The starting design is an antibody Fv modelled against large ribosomal subunit protein bL21 from Bacteria candidate phyla.

Target sequence: MFAVIESKGFQYVVTKGQKIKIPAIIAEKGKEVEFDKVLMIKDNGKTLVGKPYVEGAKVKGIVKECGRFPKIVVFKFIRKEKYRRKRGHHQAFCEVEITSIQR

Starting design: VH: QVQLVQSGAEVKKPGASVKVSCKASGYTSDFYLMHWVRQAPGQGLEWMGRIWSLIPLAKYAPRLQDRVTMTRDTSTSTVYMELSSLRSEDTAVYYCARSEPQGPIDYWGQGTTVTVSS VL: DVVMTQSPLSLPVTLGQPASISCKSSQSLLHYDGNTLLHWFQQRPGQSPRRLIYKVSNRDSGVPDRFSGSGSGTDFTLKISRVEAEDVGVYYCMQDLQFTLTFGQGTRLEIK

Predicted starting complex, target first:
């Protein structure tokens, strides 16, 4: 069984036990989060497709950690190092483990 | 073997519409994204948009948003791209291209030549 | 939109010699999951594009090991260690970090 969920304009294909990284959520480790924007659920060949969302469906997860994406990548070991304008962009994220898909 | 088979070449007049089909076969999964990418003669690749195989949700390139519509028929594993208000600049080869739901494009159709001329 | 800039746009190469194609993006292609979402496609004359390399450096199945990809952030390179006649075609980089996919202009590789 898997679901397609939407969070802050992004879509995620999720199964129970899967970890996903989602942007710009401030939450404490161990907190439960709920995704009520469920676009689709597929289970044992049966498919529930939302219009646009599957009514009454919920996907729950638990926050494993939150942080900022590491920005430093070492460019090296080709004929020349290339680093110009910036080494990356910090973005806030939370890692969430999917604990249930309810239809 | 994954295969994407597109409908045949089309000749259209300015102002008309064209609808190109792309039939998918050889999958172990019926859940994927189908992209449409076009290539004008002698030019590079231009992404037009994408649609889910099972979800009636498409996203379009902003430049084409007002003229492009993508639909699907899940029973035949077929995706359609329709481009309206055709101009001579729309003369191109139109490709369907598949990706896994969370992956980059991996398979391409054979292309469909659309010629727009007066 | 993320702008992808390739250089050179035309690359004449002697058979058996190396070739190198640059691709630069207008912003970092690093995704939250640690992957960099830069991919390379080859289009032989009269054919559909085919994927060569995904996520910077991962060679697709059936792609000869003379092809390699490298780079990070905004600067990427496709290398062919020894060009063969079958390598003639146009090479495109592509990003899928944003929902709008964008391609580089293409690099035409020719045998001189």
């Amino acid at each position: 069984m898997f679901a397609v969920i939407e969070s802050k304009g992004f879509q995620y294909v999720v199964t129970k036990g899967q970890k996903i990284k989602i942007p710009a959520i401030i939450a404490e480790k161990g907190k439960e989060v709920e995704f009520d924007k469920v676009l689709m659920i597929k289970d044992n060949g049966k498919t529930l497709v939302g219009k646009p969302y599957v009514e009454g469906a919920k996907v729950k997860g638990i926050v494993k950690e939150c942080g900022r994406f590491p920005k430093i990548v070492v460019f090296k070991f080709i004929r020349k190092e290339k680093y110009r304008r910036k080494r990356g962009h910090h973005q806030a994220f939370c890692e969430v483990e999917i604990t249930s898909i309810q239809r | 073997q994954v295969q994407l088979v597109q409908s045949g070449a089309e000749v259209k007049k300015p102002g008309a519409s064209v609808k190109v089909s792309c039939k998918a076969s050889g999958y172990t999964s019926d859940f994927y994204l189908m992209h449409w990418v076009r290539q004008a003669p002698g030019q590079g690749l231009e992404w037009m948009g994408r649609i889910w195989s099972l979800i009636p949700l498409a996203k379009y390139a902003p430049r084409l948003q007002d003229r492009v519509t993508m639909t699907r028929d899940t029973s035949t594993s077929t995706v359609y791209m329709e481009l309206s208000s055709l101009r001579s600049e729309d003369t191109a080869v139109y490709y369907c291209a598949r990706s896994e739901p969370q992956g980059p494009i991996d398979y391409w159709g054979q292309g469909t030549t659309v010629t727009v001329s007066s | 939109d993320v702008v992808m800039t390739q250089s050179p746009l035309s690359l004449p190469v002697t058979l058996g010699q190396p070739a190198s194609i640059s691709c630069k993006s207008s912003q970092s292609l690093l995704h939250y999951d640690g992957n960099t979402l830069l991919h390379w496609f080859q289009q032989r004359p009269g054919q559909s594009p085919r994927r060569l390399i995904y996520k910077v450096s991962n060679r697709d199945s059936g792609v000869p090991d003379r092809f390699s990809g490298s780079g990070s952030g905004t600067d990427f390179t496709l290398k062919i260690s020894r060009v063969e006649a079958e390598d003639v075609g146009v090479y495109y980089c592509m990003q899928d970090l944003q929902f709008t996919l964008t391609f580089g202009q293409g690099t035409r590789l020719e045998i001189k």

Binder residues carry H: for the heavy chain or L: for the light chain, and unprefixed residues belong to the target. Numbering is sequential along each chain.

The heavy chain rests on a mostly hydrophobic strand surface. H:F31 in CDR-H1 covers target F2, V4, V13 and M40, beside a salt bridge from H:D30 to K42. In CDR-H2, H:L54 meets M40, H:I55 meets V4 and M40, and H:P56 meets V49, while H:Q102 in CDR-H3 touches V13. From CDR-L1, L:L30 lies against F69 and L:Y32 against K21 and P23.

All structures and effects here are computational predictions, assessed at the binding interface rather than measured.

## Step 1: L:Y32D and L:G34R

With L:Y32D and L:G34R in CDR-L1, predicted affinity decreases sharply. The variant cannot be placed reliably, so its contacts are unknown. Aspartate removes the ring that met K21 and P23, and arginine adds bulk and charge where glycine had no steady partner. Either could be responsible.

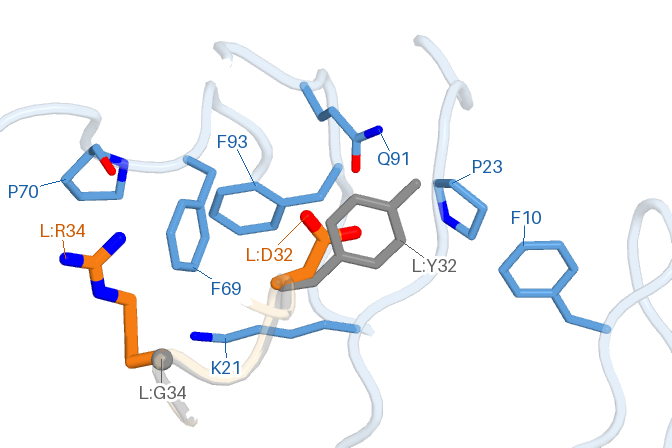
L:Y32D and L:G34R overlaid on the earlier pose near target K21, P23 and F69, with old side chains gray, new ones orange and target residues blue. Each close-up shows one of several predicted models, with close polar atoms joined by dashes; the text follows the consensus of the predictions, so the two can differ.

## Step 2: L:Y32M

The substitution L:Y32M is predicted to stabilize the complex, and this variant becomes the baseline. Methionine keeps the contact with K21 and exchanges P23 for F69, while H:P56 leaves V49. A flexible, nonpolar chain may fit between the lysine's hydrocarbon stem and the phenylalanine more easily than tyrosine does.

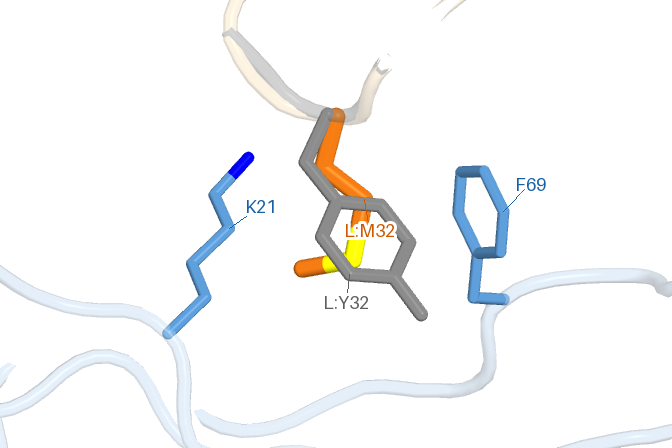
L:Y32M beside target K21 and F69, with the old binder overlaid on the new pose.

## Step 3: H:L54Y and H:K59Y

Introducing H:L54Y and H:K59Y in CDR-H2 makes the modelled interaction much weaker. In the baseline, H:L54 sits against M40 and H:K59 only grazes G9 and Q11. The tyrosines may crowd the interface, but no dependable pose is available to show this.

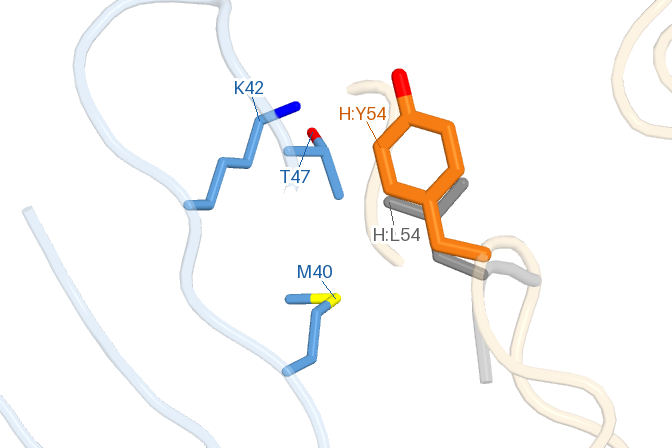
H:L54Y overlaid on the earlier pose near target M40, K42 and T47.

## Step 4: H:L54W and H:I55F

Together, H:L54W and H:I55F are predicted to destabilize the complex greatly. Both original side chains contact M40, and the isoleucine also reaches V4. The variant's placement is again uncertain. Two adjacent aromatics are plausibly too bulky for this patch.

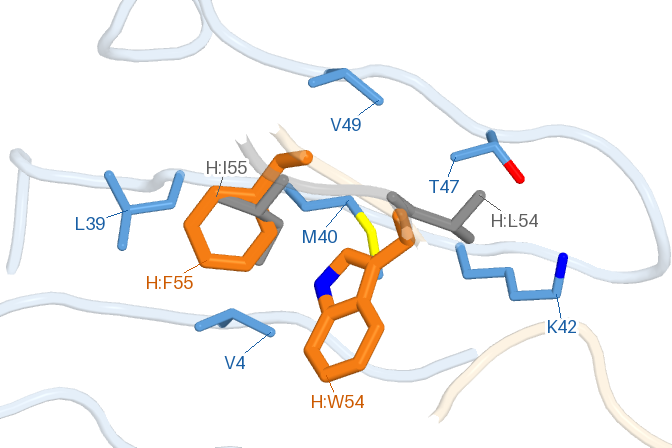
H:L54W and H:I55F overlaid on the earlier pose near target V4, L39 and M40.

## Step 5: H:F31I and L:F99Q

With H:F31I and the CDR-L3 substitution L:F99Q, predicted affinity increases, and both enter the baseline. Isoleucine keeps only F2 among the old ring's partners, but H:W52 now engages V4, Q11 and V13. L:Q99 lies against F10, where phenylalanine had no consistent contact, and L:M32 loses its packing with K21. The smaller CDR-H1 residue may let the tryptophan settle in, though neither substitution can be credited alone.

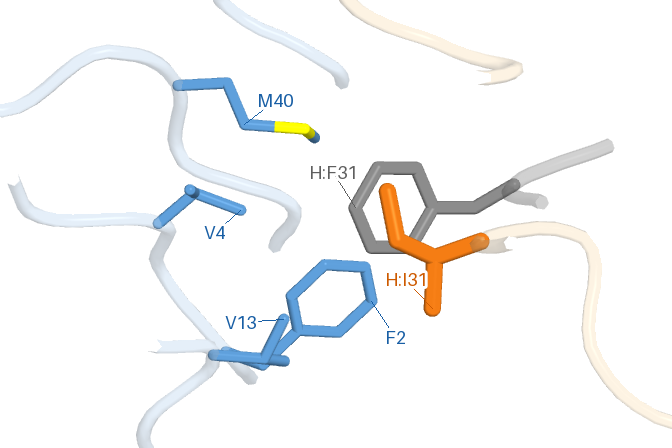
H:F31I with target F2, V4, V13 and M40.

## Step 6: H:I31T and H:I55M

Combining H:I31T with H:I55M weakens the modelled interaction. Threonine still meets F2, and methionine retains isoleucine's partners V4, L39 and M40. Elsewhere, H:W52 loses V13 and L:M32 regains K21. Contacts explain little here, although added polarity at H:31 or extra flexibility at H:55 could be costly.

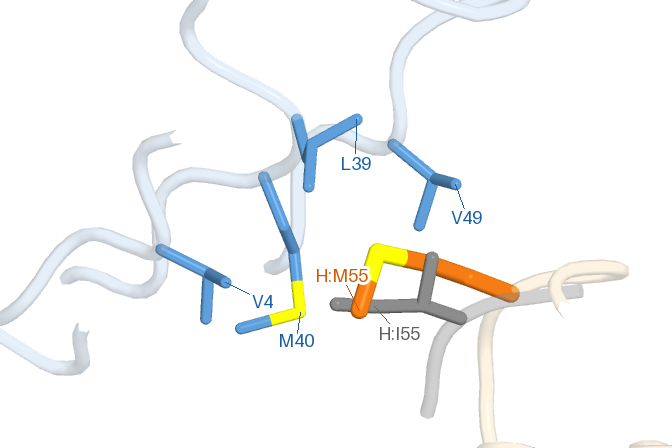
H:I55M with target V4, L39, M40 and V49.

## Step 7: H:I31L and L:L37S

After H:I31L and L:L37S, the modelled interaction gets stronger, and both are carried forward. H:L31 reaches V13 as well as F2, and L:M32 recovers its packing against K21. Neither residue at L:37 in CDR-L1 makes steady target contact. A better hydrophobic fit at H:31 is a reasonable explanation, but the serine could contribute indirectly.

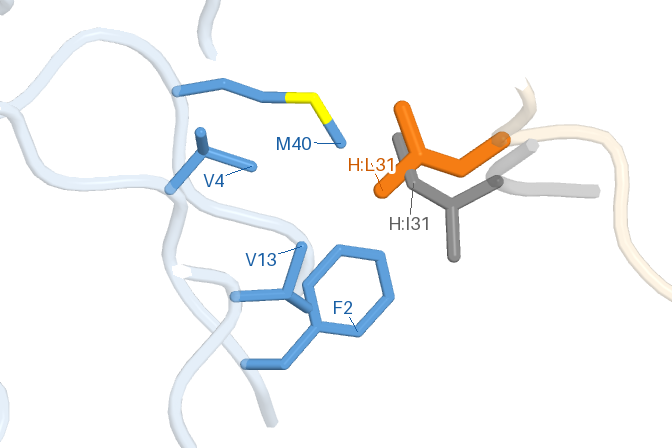
H:I31L with target F2, V4, V13 and M40.

## Step 8: H:I55V and L:L30T

The pair H:I55V and L:L30T brings a large decrease in predicted affinity. Valine, one carbon shorter, keeps L39 and M40 but no longer reaches V4. Threonine gives up leucine's contact with F69. Both chains lose nonpolar packing, and their shares of the effect cannot be separated.

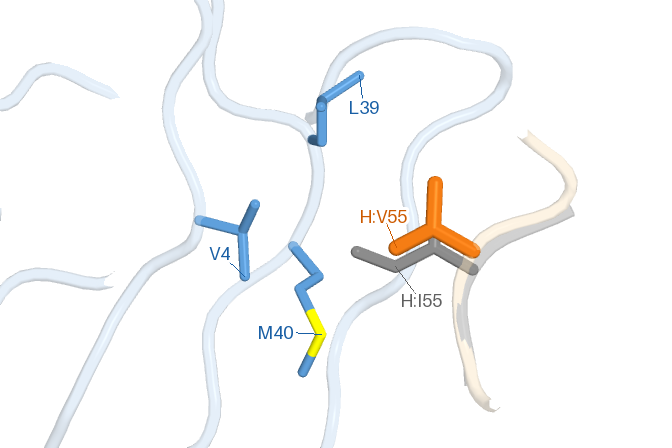
H:I55V with target V4, L39 and M40.

## Step 9: L:Q99L

On its own, L:Q99L is predicted to destabilize the complex. In the current baseline, glutamine hydrogen-bonds to the backbone of target loop residue G9 and rests on F10. Leucine merely brushes G9. Its side chain cannot form that bond, which suggests that the amide helps anchor CDR-L3.

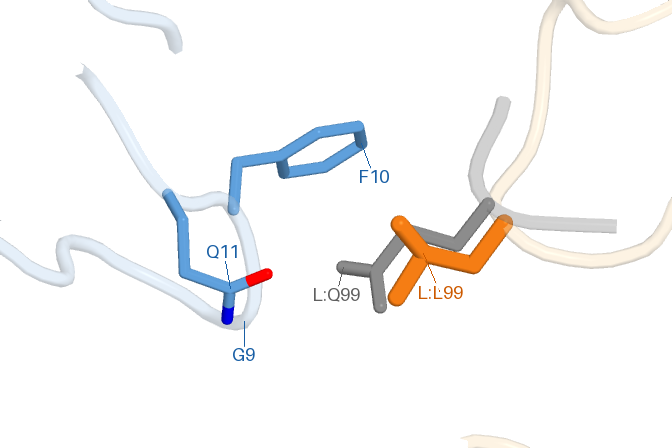
L:Q99L with target G9, F10 and Q11.

## Step 10: L:M32L

L:M32L leaves predicted affinity about the same, so the baseline keeps methionine. Both residues make a backbone hydrogen bond to K21 and nestle among K21, P23, F69 and F93. The site appears to accept either medium-sized hydrophobic chain.

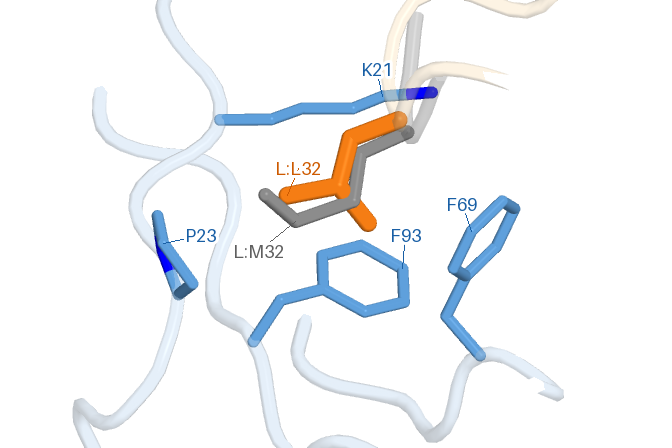
L:M32L with target K21, P23, F69 and F93.

## Step 11: L:M32D

With L:M32D, the modelled interaction gets far weaker. Of methionine's contacts only F69 remains, and the backbone hydrogen bond is gone. Aspartate forms no salt bridge with K21 in return. A short, charged group is probably costly to strip of water in this largely nonpolar site.

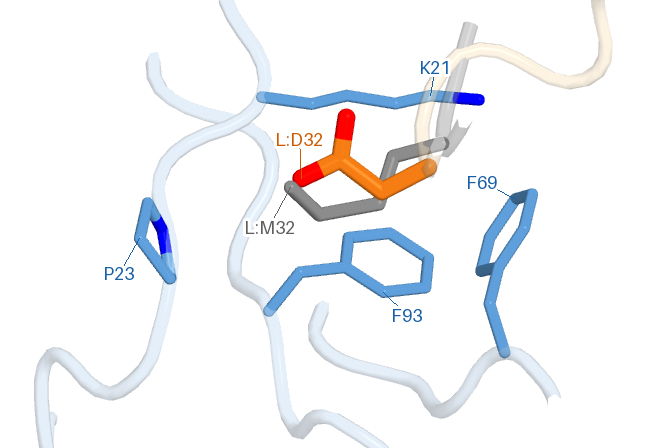
L:M32D with target K21, P23, F69 and F93.

## Step 12: H:I55R

H:I55R is predicted to destabilize the complex severely. Arginine keeps M40, trades packing on V4 and L39 for V49 and P52, and hydrogen-bonds to the backbones of L39, G50 and P52. The binder shifts, gaining further hydrogen bonds but separating H:L54 from M40 and L:M32 from P23. The added polar contacts apparently cannot repay the disturbed hydrophobic fit.

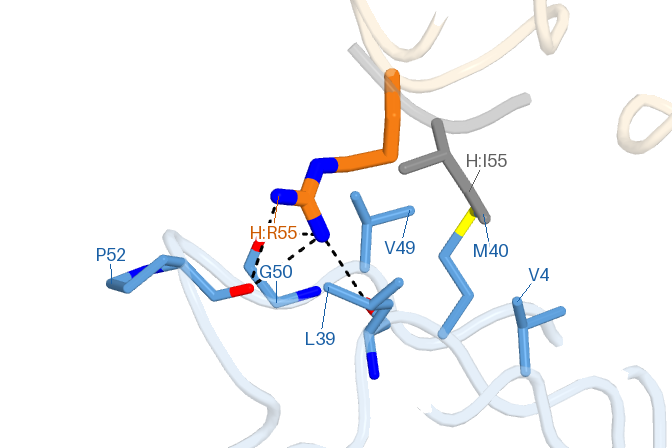
H:I55R with target V4, L39, M40, V49, G50 and P52.

## Step 13: H:L57I

With H:L57I in CDR-H2, the modelled interaction is essentially unchanged, and leucine stays. Isoleucine keeps Q11 and adds L39. Elsewhere, L:T74 picks up target V74 while H:W52 loses V4, so gains and losses may cancel.

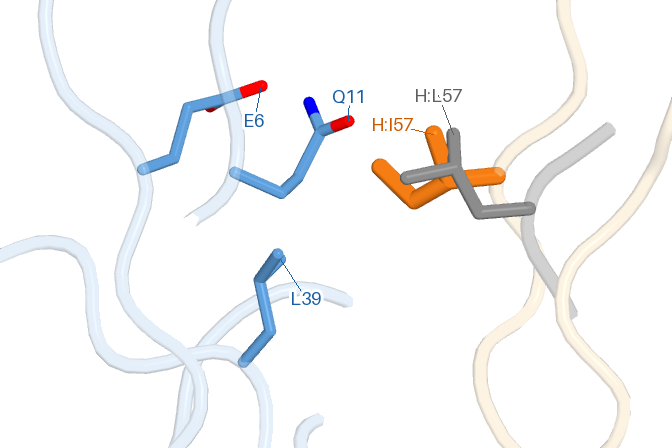
H:L57I with target E6, Q11 and L39.

## Step 14: H:Q102P

After H:Q102P, predicted affinity decreases steeply. The baseline glutamine only skims Y12 and V13, and proline has no steady contact. H:P101 also loses V13 and H:W52 loses V4, although H:R50 gains a hydrogen bond to Q11 and L:M32 reaches I22. A second consecutive proline may reshape CDR-H3 and disturb nearby packing.

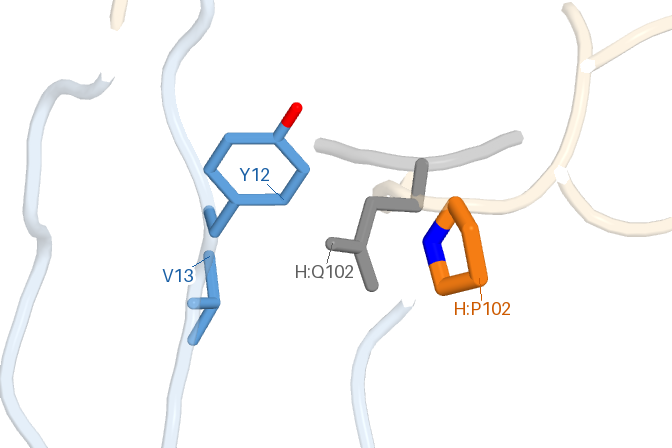
H:Q102P with target Y12 and V13.

## Step 15: H:P104G and L:M32F

Pairing H:P104G with L:M32F makes the modelled interaction much weaker. Phenylalanine retains packing with K21 and P23 and adds F10, Y12 and I22, but loses F69, F93 and the backbone hydrogen bond. The pose moves, taking H:W52 off V13 and H:I55 off L39. H:104 has no steady target contact in either form. The ring may be too large, or glycine may loosen CDR-H3.

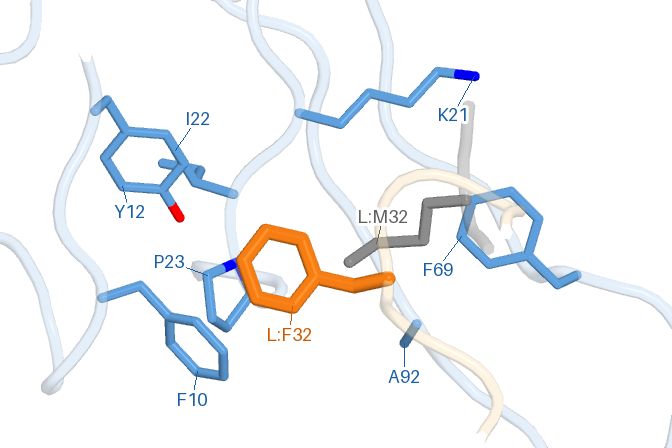
L:M32F with target F10, Y12, K21, I22, P23 and F69.

## The final design

The best design in the series is the baseline from step 7. It differs from the start by H:F31L, L:Y32M, L:L37S and L:F99Q, and has far higher predicted affinity and a confidently modelled interface.

Final design: VH: QVQLVQSGAEVKKPGASVKVSCKASGYTSDLYLMHWVRQAPGQGLEWMGRIWSLIPLAKYAPRLQDRVTMTRDTSTSTVYMELSSLRSEDTAVYYCARSEPQGPIDYWGQGTTVTVSS VL: DVVMTQSPLSLPVTLGQPASISCKSSQSLLHMDGNTSLHWFQQRPGQSPRRLIYKVSNRDSGVPDRFSGSGSGTDFTLKISRVEAEDVGVYYCMQDLQQTLTFGQGTRLEIK

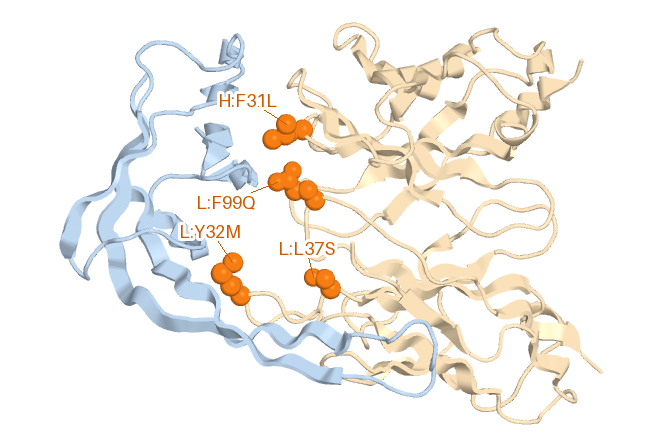
The whole final complex, with the target pale blue, the binder pale orange and side chains that differ from the start as orange spheres.

On the heavy chain, the predictions favor medium-sized aliphatic residues at H:31, H:54 and H:55, which join H:W52 and H:P101 in covering target F2, V4, V13, L39 and M40. Acidic H:D30 pairs with K42, and H:57 accepts leucine or isoleucine.

On the light chain, they favor methionine or leucine at L:32, alongside L:L30 on F69, and a hydrogen-bonding glutamine at L:99. L:S26 and L:S28, never varied here, add backbone hydrogen bonds to target strand residues V74 and I72.

Single substitutions argue against aspartate at L:32, arginine at H:55, leucine at L:99 and proline at H:102. Paired substitutions caution, less specifically, against adding aromatic bulk to CDR-H2 or trimming the hydrophobic side chains at H:55 and L:30.